The starting design was a 76-residue minibinder set against a rhodanese domain-containing protein from Hymenochaetaceae fungi. All the structures and binding outcomes described here came from computation, and none was measured.

Target sequence: MPASEINLRLTVRLVSQATISVMSDQTPSTTPSWSAGLPEPKSTPSEIKPEKLAEFIKTGSAQVGKDYLVVDVRRTDFEDYAIPGAINLPAHSFYATREGVVALLKNVRIVIFHCQSCGKLASRGRQIAAHYQDTLNEKGVATSGAFYLEGGIKEISKLMLICTNNT

Starting binder: QLRTETFRFGSATDLLRAMGMAYSLAEHSRAEDFSFEAERVGDDEYVATIRTSAAILADLRAKMRAIAREARRRQQ

Predicted complex (target, then binder):
């Protein structure tokens, strides 16, 4: 077995100091507060169209967690509605975990990040995808690639049923 | 007051699902002490070690069990 590559740590002090009921998960066209103090990402992640992702989901030909994985970076609303098979890694905490995430997903060829709308330059989904790709490049991992979902969950929800109705 | 608990998952996806839940819960609970560590210990064997208060661990335990149950249903 290869040596363990993964140590993921969260220290509560970081959570407490980031405090302020933290940022709204609303995605304004400029949202520097969730990314304050982080380096600017260098990579340009690929775009995936909502129709293509809907095809993956509907046909079942691609396997979640092996061929592709959707990563929802919204801070809220994931429990209310989410793309089938998605995991939630909120944008505010993603950067600190990026090396562990790459180590865990290095064999997943298509990793798709999204937020609510994901269209603008400063969208969380696009920026987090860029951080993932930068980390892939830094670690020399070529078996995985970062994508962002055009239009976020807003647009793909127009193409297919995406809902978890809670009581 | 601080406790350490270990959880096992059969996939990297389920481990990351657990990590996202733990991070979110620690943030929303304003936990004063919280750590999440993970390790791949074999093919399809991942271990998360979480250190935090017993109250937060109790909430996490239910969520971690739900992840594991869903993973088993997927295999059948």
């Amino acid at each position: 077995m290869p040596a363990s590559e993964i140590n993921l740590r969260l220290t509560v002090r970081l959570v407490s100091q980031a405090t302020i009921s933290v940022m709204s998960d609303q995605t304004p066209s400029t949202t520097p507060s969730w990314s304050a103090g982080l380096p600017e990402p260098k990579s340009t992640p690929s775009e995936i169209k909502p129709e293509k992702l809907a095809e993956f989901i509907k046909t079942g030909s691609a396997q979640v967690g092996k061929d592709y994985l959707v990563v929802d970076v919204r801070r809220t609303d994931f429990e209310d509605y989410a793309i089938p098979g998605a995991i939630n890694l909120p944008a505010h905490s993603f950067y600190a975990t990026r090396e562990g995430v790459v180590a865990l997903l290095k064999n997943v060829r298509i990793v798709i990040f999204h937020c609510q709308s994901c269209g603008k330059l400063a969208s969380r989904g696009r920026q987090i995808a860029a951080h993932y790709q930068d980390t892939l490049n830094e670690k020399g991992v070529a078996t995985s690639g970062a994508f962002y979902l055009e239009g976020g969950i807003k647009e793909i929800s127009k193409l297919m049923l995406i809902c978890t109705n809670n009581t | 007051q601080l406790r350490t608990e270990t959880f096992r998952f059969g996939s990297a996806t389920d481990l990351l699902r657990a990590m996202g839940m733990a991070y979110s819960l620690a943030e929303h609970s304003r936990a004063e002490d919280f750590s999440f560590e993970a390790e791949r210990v074999g093919d399809d064997e991942y271990v998360a070690t979480i250190r935090t208060s017993a109250a937060i661990l109790a909430d996490l335990r239910a969520k971690m069990r739900a992840i594991a149950r869903e993973a088993r249903r997927r295999q059948q």

The binder lay mainly along its first helix. Its Ala12 and Leu15, with Tyr46 from the third strand, rested against target Leu104, while its Leu16 nestled among target Ile87, Val101, Leu104 and Leu105. Binder Arg17 leaned on target Ile87 and hydrogen-bonded to the backbone of target Ala86. Farther along, binder Met19 met target Thr97, and binder Tyr23 covered target Ser93 and Thr97. Binder Glu27 formed a salt bridge with target Arg75, which binder His28 also touched. Every swap below was made in the binder.

The first trial made Leu15Tyr + Tyr23Glu, replacing helix residues that lay against target Leu104 and target Ser93 and Thr97, respectively. The pair was predicted to be severely damaging, and the starting design stayed. The variant could not be placed reliably on the target, so its contacts were unknown. Crowding by tyrosine or a charge on an uncharged surface could have been responsible, but the two could not be separated.

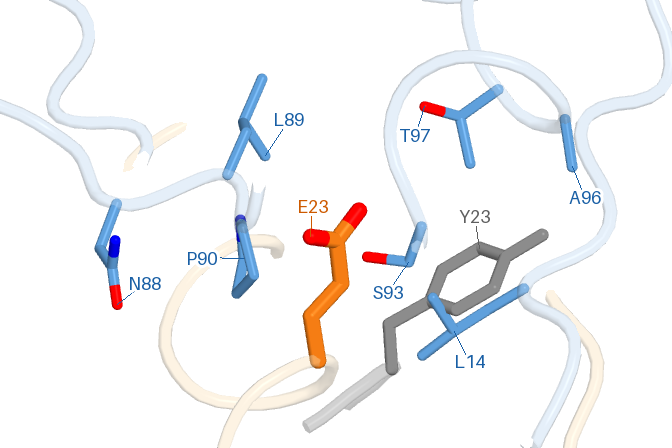
Tyr23Glu near target Ser93 and Thr97, with the old side chain in gray, the new one in orange and target residues in blue. Dashes in these pictures mark polar contacts in a single prediction; the discussion ignores those that don't recur across predictions.

Trial 2 combined Thr13Val + Ser24Thr in the same helix. Thr13 had only grazed target Gly65, Leu69 and Ile87, and Ser24 had no lasting contact. This was predicted to be advantageous, and it became the best design so far, with both swaps carried forward. Val13 settled against target Leu69, Thr24 brushed target Arg75, Asn88 and Pro90, and binder Lys63 gained a salt bridge to target Glu79. Valine resembles threonine with a methyl in place of the hydroxyl, which plausibly suited the neighboring leucine, though neither swap was tested alone.

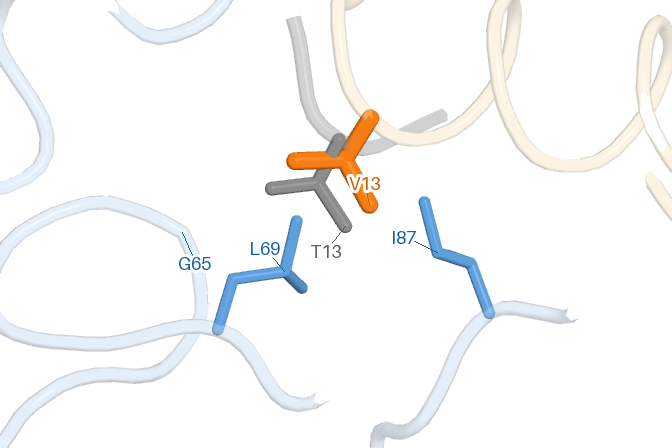
Thr13Val beside target Gly65, Leu69 and Ile87.

In trial 3, Ala12Ile + Ala31Tyr replaced a helix alanine seated on target Leu104 and a loop alanine that skimmed target Leu14. The predicted effect was heavily damaging, and both were dropped. Tyr31 lay against target Leu14, but Ile12 left target Leu104 and only grazed Gly65. Binder Tyr46 also lost target Leu104, and binder Met19 moved from target Thr97 to Leu89. The branched isoleucine may have been too bulky for its seat, although the tyrosine could have contributed.

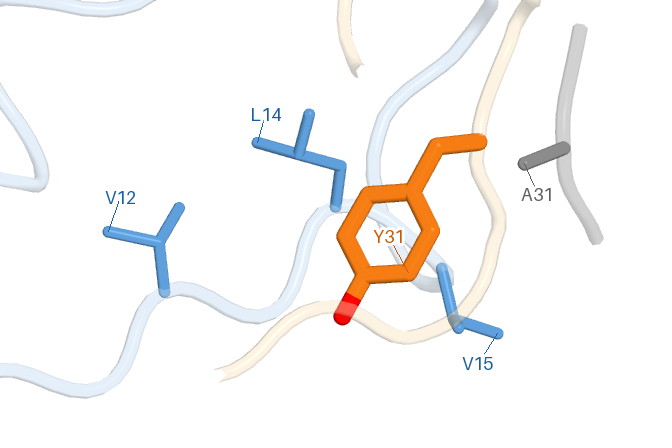
Ala31Tyr near target Val12, Leu14 and Val15.

Trial 4 tested Lys63Arg in the second helix, where lysine paired with target Glu79. It was predicted to be tolerated, with no real gain, so lysine stayed. Arginine formed the same salt bridge, suggesting that either long, positive side chain could serve.

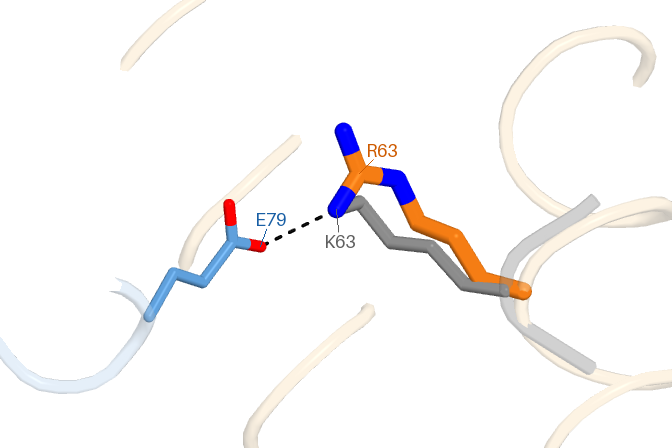
Lys63Arg opposite target Glu79.

Ser35Glu, in trial 5, changed a second-strand residue in light contact with target Val12. The prediction was essentially unchanged, and the swap was not kept. Glu35 brushed target Arg13 and Leu14 without forming a salt bridge, so its charge probably added little.

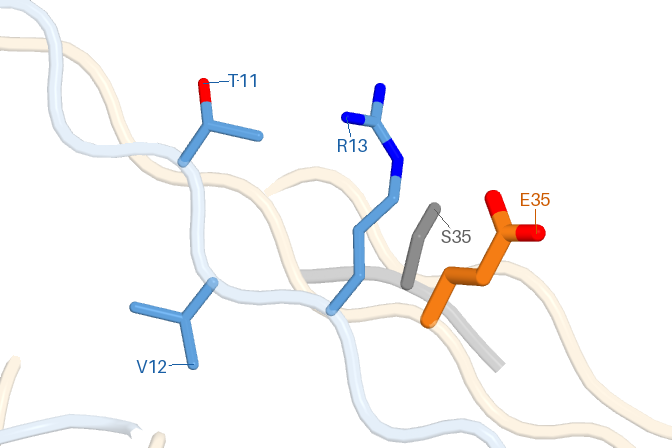
Ser35Glu alongside target Thr11, Val12 and Arg13.

Trial 6 introduced Glu39Asp + Asp43Leu. Glu39, on the second strand, rested on target Asn7, while Asp43, in a loop, skimmed target Pro2 and Ala3. Predicted to be tolerated but no better, the pair was left behind. Asp39 formed a salt bridge with target Arg9, binder Glu27 pressed against target Arg75, and Leu43 found no regular partner. The new bridge may have merely offset the contacts given up.

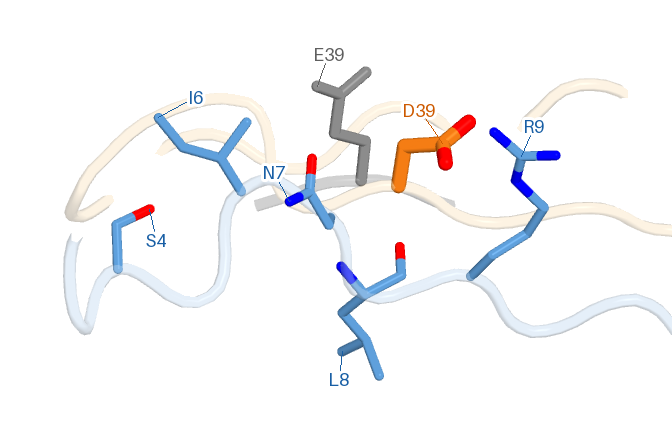
Glu39Asp near target Asn7, Leu8 and Arg9.

For trial 7, Glu32His altered a loop residue that lightly touched target Ser16. It was predicted to be neutral and was not adopted. His32 held no persistent contact, suggesting that the glutamate's slight touch had been worth little.

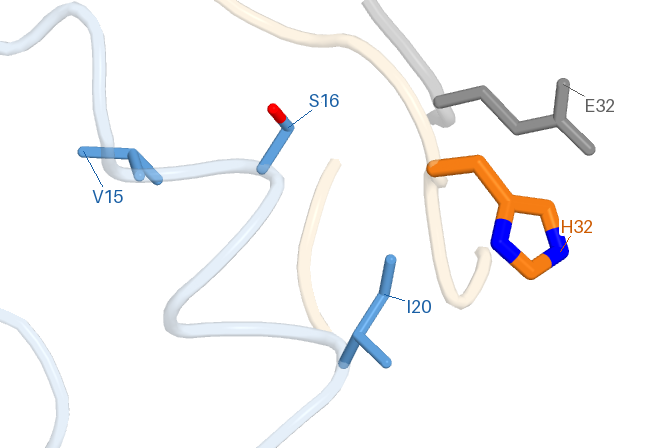
Glu32His near target Val15, Ser16 and Ile20.

Trial 8 paired Thr24Trp + Arg69His. Thr24 sat at the fringe of target Arg75, Asn88 and Pro90, and Arg69, in the second helix, had no regular target contact. The combination was predicted to be damaging and was discarded. Trp24 hydrogen-bonded to the backbone of target Arg75 and His69 stayed clear of the target, but binder Lys63 lost its bridge to target Glu79. Accommodating the large ring may have cost more than the hydrogen bond returned.

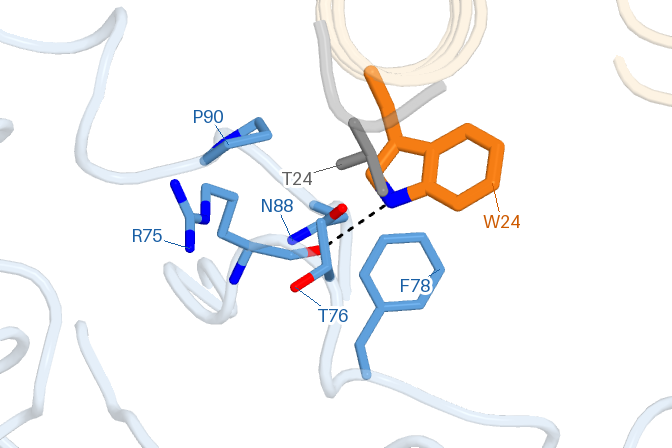
Thr24Trp among target Arg75, Thr76, Phe78, Asn88 and Pro90.

Trial 9 made Val13Ile + Arg69His, changing the valine on target Leu69 and the same unengaged arginine. These swaps were predicted to be tolerated, without advantage, and neither was kept. Ile13 retained target Leu69 and also reached Gly65, so either branched hydrophobic residue seemed to fit. His69 again had no partner, and its apparent harmlessness here pointed to Trp24 as the likelier problem in trial 8.

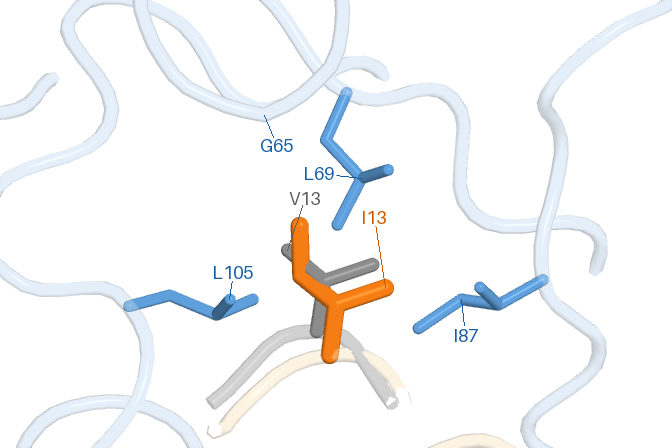
Val13Ile beside target Gly65, Leu69, Ile87 and Leu105.

Ala31Val + Arg69Tyr followed in trial 10, at the alanine skimming target Leu14 and the arginine with no partner. Predicted binding hardly moved, and the best design so far stood. Val31 still only grazed target Leu14, and Tyr69 made no lasting contact, so the interface apparently had little reason to change.

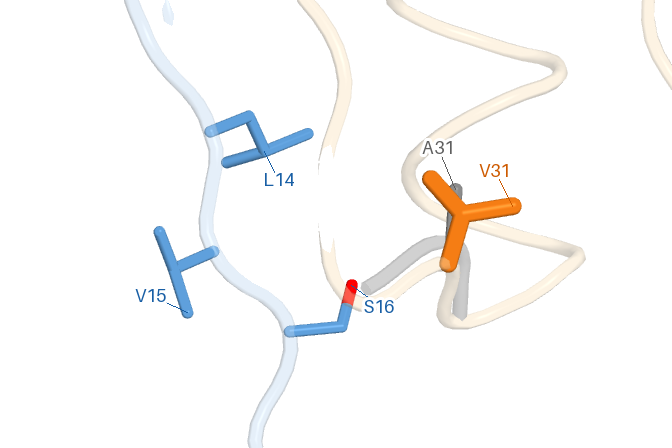
Ala31Val near target Leu14, Val15 and Ser16.

Trial 11 tried Arg40Met on the second strand, where arginine brushed target Glu5 and Ile6. The swap was predicted to be tolerated, though no improvement, and arginine remained. Met40 lay against target Leu8, a sensible hydrophobic pairing that was perhaps too peripheral to matter.

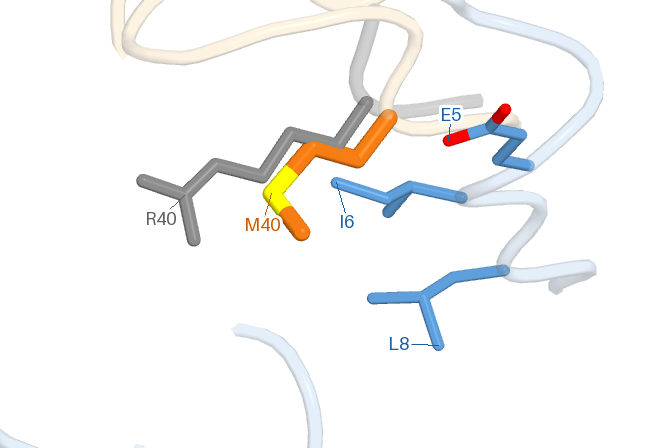
Arg40Met near target Glu5, Ile6 and Leu8.

In trial 12, Asp43Glu lengthened the loop residue that skimmed target Pro2 and Ala3. It made no appreciable predicted difference and was set aside. Glu43 had no consistent contact, while binder Arg40 came to rest on target Ile6. As with leucine earlier, position 43 seemed to contribute little.

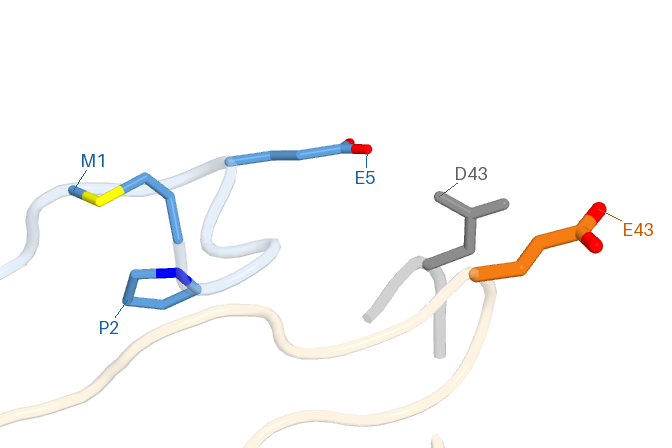
Asp43Glu near target Met1, Pro2 and Glu5.

Trial 13 joined Glu27Trp + Val41Asp. In the best design so far, Glu27 bridged to target Arg75 and leaned on target His92, while Val41, on the second strand, had no steady partner. The pair was predicted to be tolerated, with no net benefit, and was not carried forward. Trp27 lay against target Arg75 and His92 and made a backbone hydrogen bond with target Gln17, and Asp41 grazed target Asn7. Aromatic rings can stack on arginine and histidine, which may have compensated for the lost salt bridge.

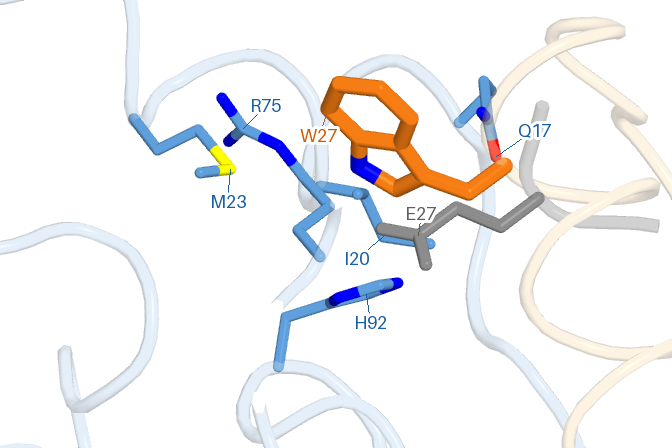
Glu27Trp among target Gln17, Arg75 and His92.

Trial 14 brought Ala31Glu + Lys63Ala, replacing the alanine near target Leu14 and the lysine paired with target Glu79. This change was predicted to be damaging, and neither swap was retained. The binder shifted on the target: Ala63 lost contact, Glu31 brushed target Ser16 and Ala18, and binder Glu37 gained a salt bridge to target Arg13. The Lys63 bridge had also vanished in trial 8, suggesting that it helped hold the pose, though Glu31 might have shared the blame.

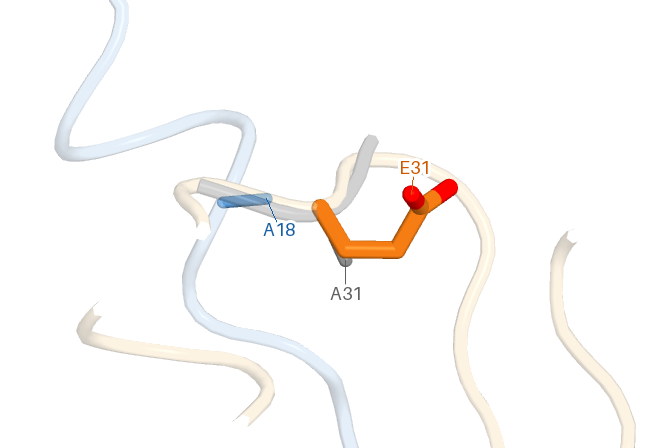
Ala31Glu near target Ala18, with the old binder laid onto the new pose.

Phe36Leu, in trial 15, changed a second-strand residue in slight contact with target Leu10 and Thr11. The prediction marked it as damaging, so phenylalanine stayed. Leu36 kept those light contacts and also grazed target Val12, which did not explain the decline. The ring may have supported the binder's own fold.

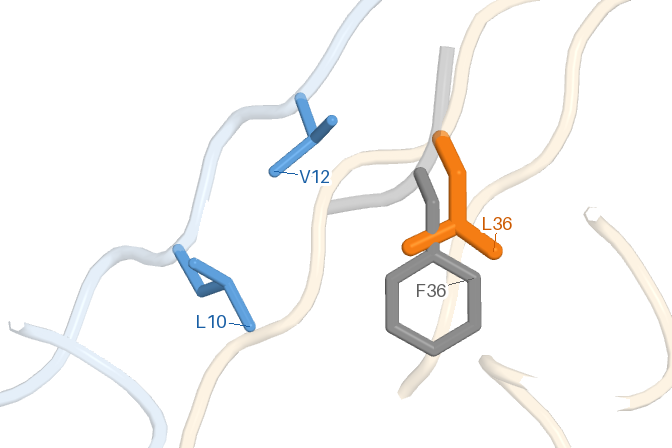
Phe36Leu near target Leu10 and Val12.

Trial 16 made Arg30Thr at a loop position with no lasting target contact. Threonine was predicted to be tolerated, with nothing gained, and was not kept. It just reached target Ser16, probably too lightly to count.

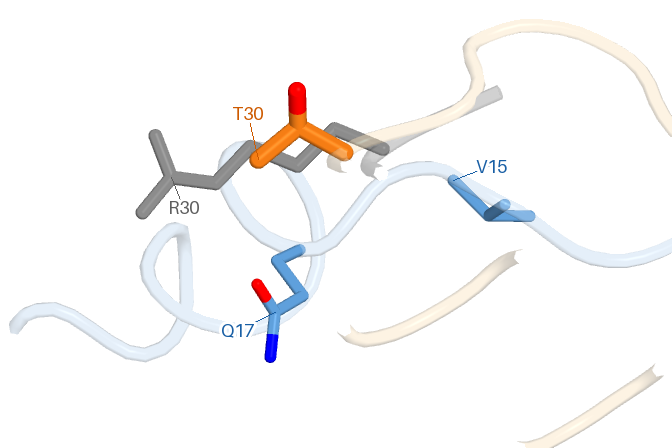
Arg30Thr near target Val15 and Gln17.

Trial 17 combined Tyr23Asn + Ala31Lys. Tyr23 at this stage rested on target Val12 and Ser93, and Ala31 skimmed target Leu14. The pair was predicted to be neutral, leaving the best design so far in place. Asn23 touched target Leu14 and Ser93 and hydrogen-bonded to the serine, while Lys31 brushed target Gln17 and Ala18. That bond may have made up for the missing ring, so the loss of tyrosine alone was unlikely to explain trial 1.

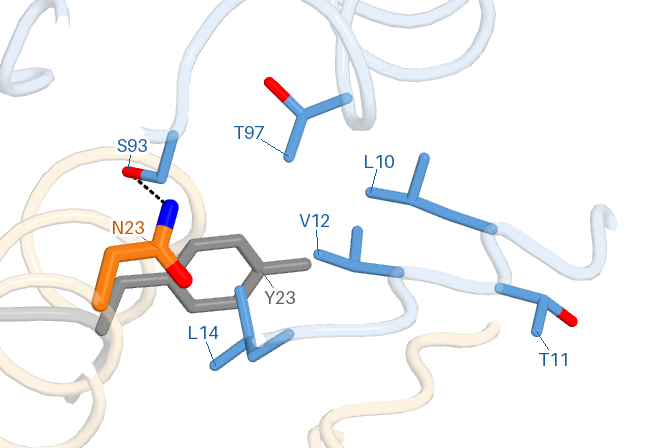
Tyr23Asn near target Val12, Leu14, Ser93 and Thr97.

In trial 18, Ala38Gly removed a second-strand methyl group from a residue that lightly touched target Leu8, Arg9 and Leu10. The swap was predicted to be advantageous and was kept. Gly38 grazed only target Leu8, so its contacts offered no clear explanation. A smaller, more flexible residue may have let the strand settle more comfortably against the target.

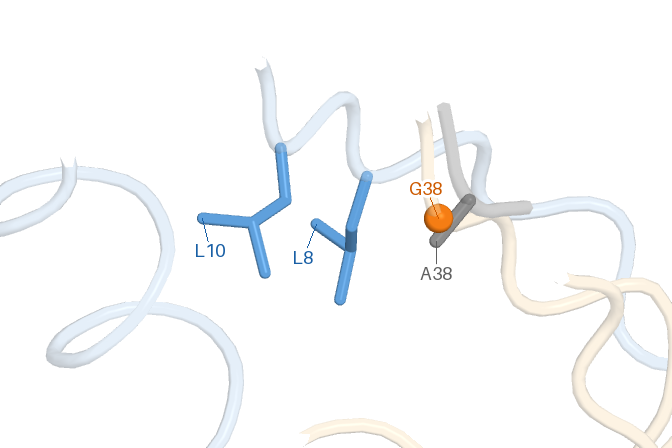
Ala38Gly beside target Leu8 and Leu10.

The overall best design carried Thr13Val + Ser24Thr + Ala38Gly and was predicted to be a large improvement on the start, with a confidently modelled interface.

Final binder: QLRTETFRFGSAVDLLRAMGMAYTLAEHSRAEDFSFEGERVGDDEYVATIRTSAAILADLRAKMRAIAREARRRQQ

Alongside the cluster around target Leu104, binder Met19 touched target Leu10 and Thr97, binder Phe34 rested on target Val12, and binder His28 hydrogen-bonded to the backbone of target Arg75. Salt bridges linked binder Glu27, Glu37 and Lys63 to target Arg75, Arg9 and Glu79, respectively.

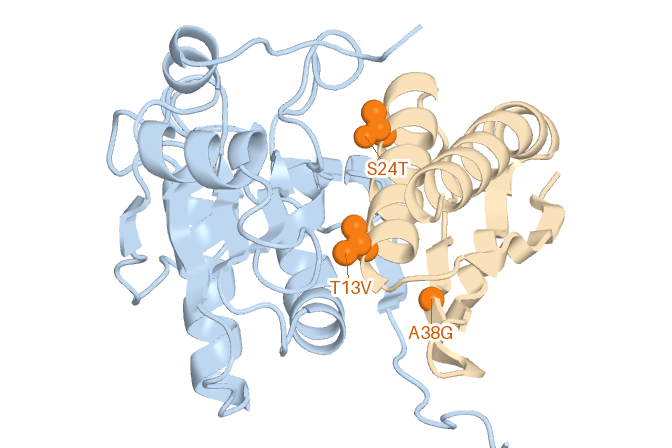
The final complex, with the target in pale blue, the binder in pale orange and side chains that differ from the start as orange spheres.

For this target, the predictions favored a helix covering the hydrophobic patch of Leu69, Ile87, Val101, Leu104 and Leu105. On the binder, that meant small Ala12, valine or isoleucine at 13, and leucines at 15 and 16, supported by Met19 and Tyr46. They also favored lysine or arginine at binder position 63 facing target Glu79, a modest side chain such as threonine at 24, phenylalanine at 36 and glycine at 38. Binder position 23 accepted tyrosine or asparagine, and 27 accepted glutamate or tryptophan, while swaps at 30, 32, 35, 39 to 41, 43 and 69 offered no predicted gain. The changes to avoid were leucine at 36 and, less certainly because each came paired with another swap, added bulk at 12, 15 or 24, glutamate at 23 and removal of the positive charge at 63.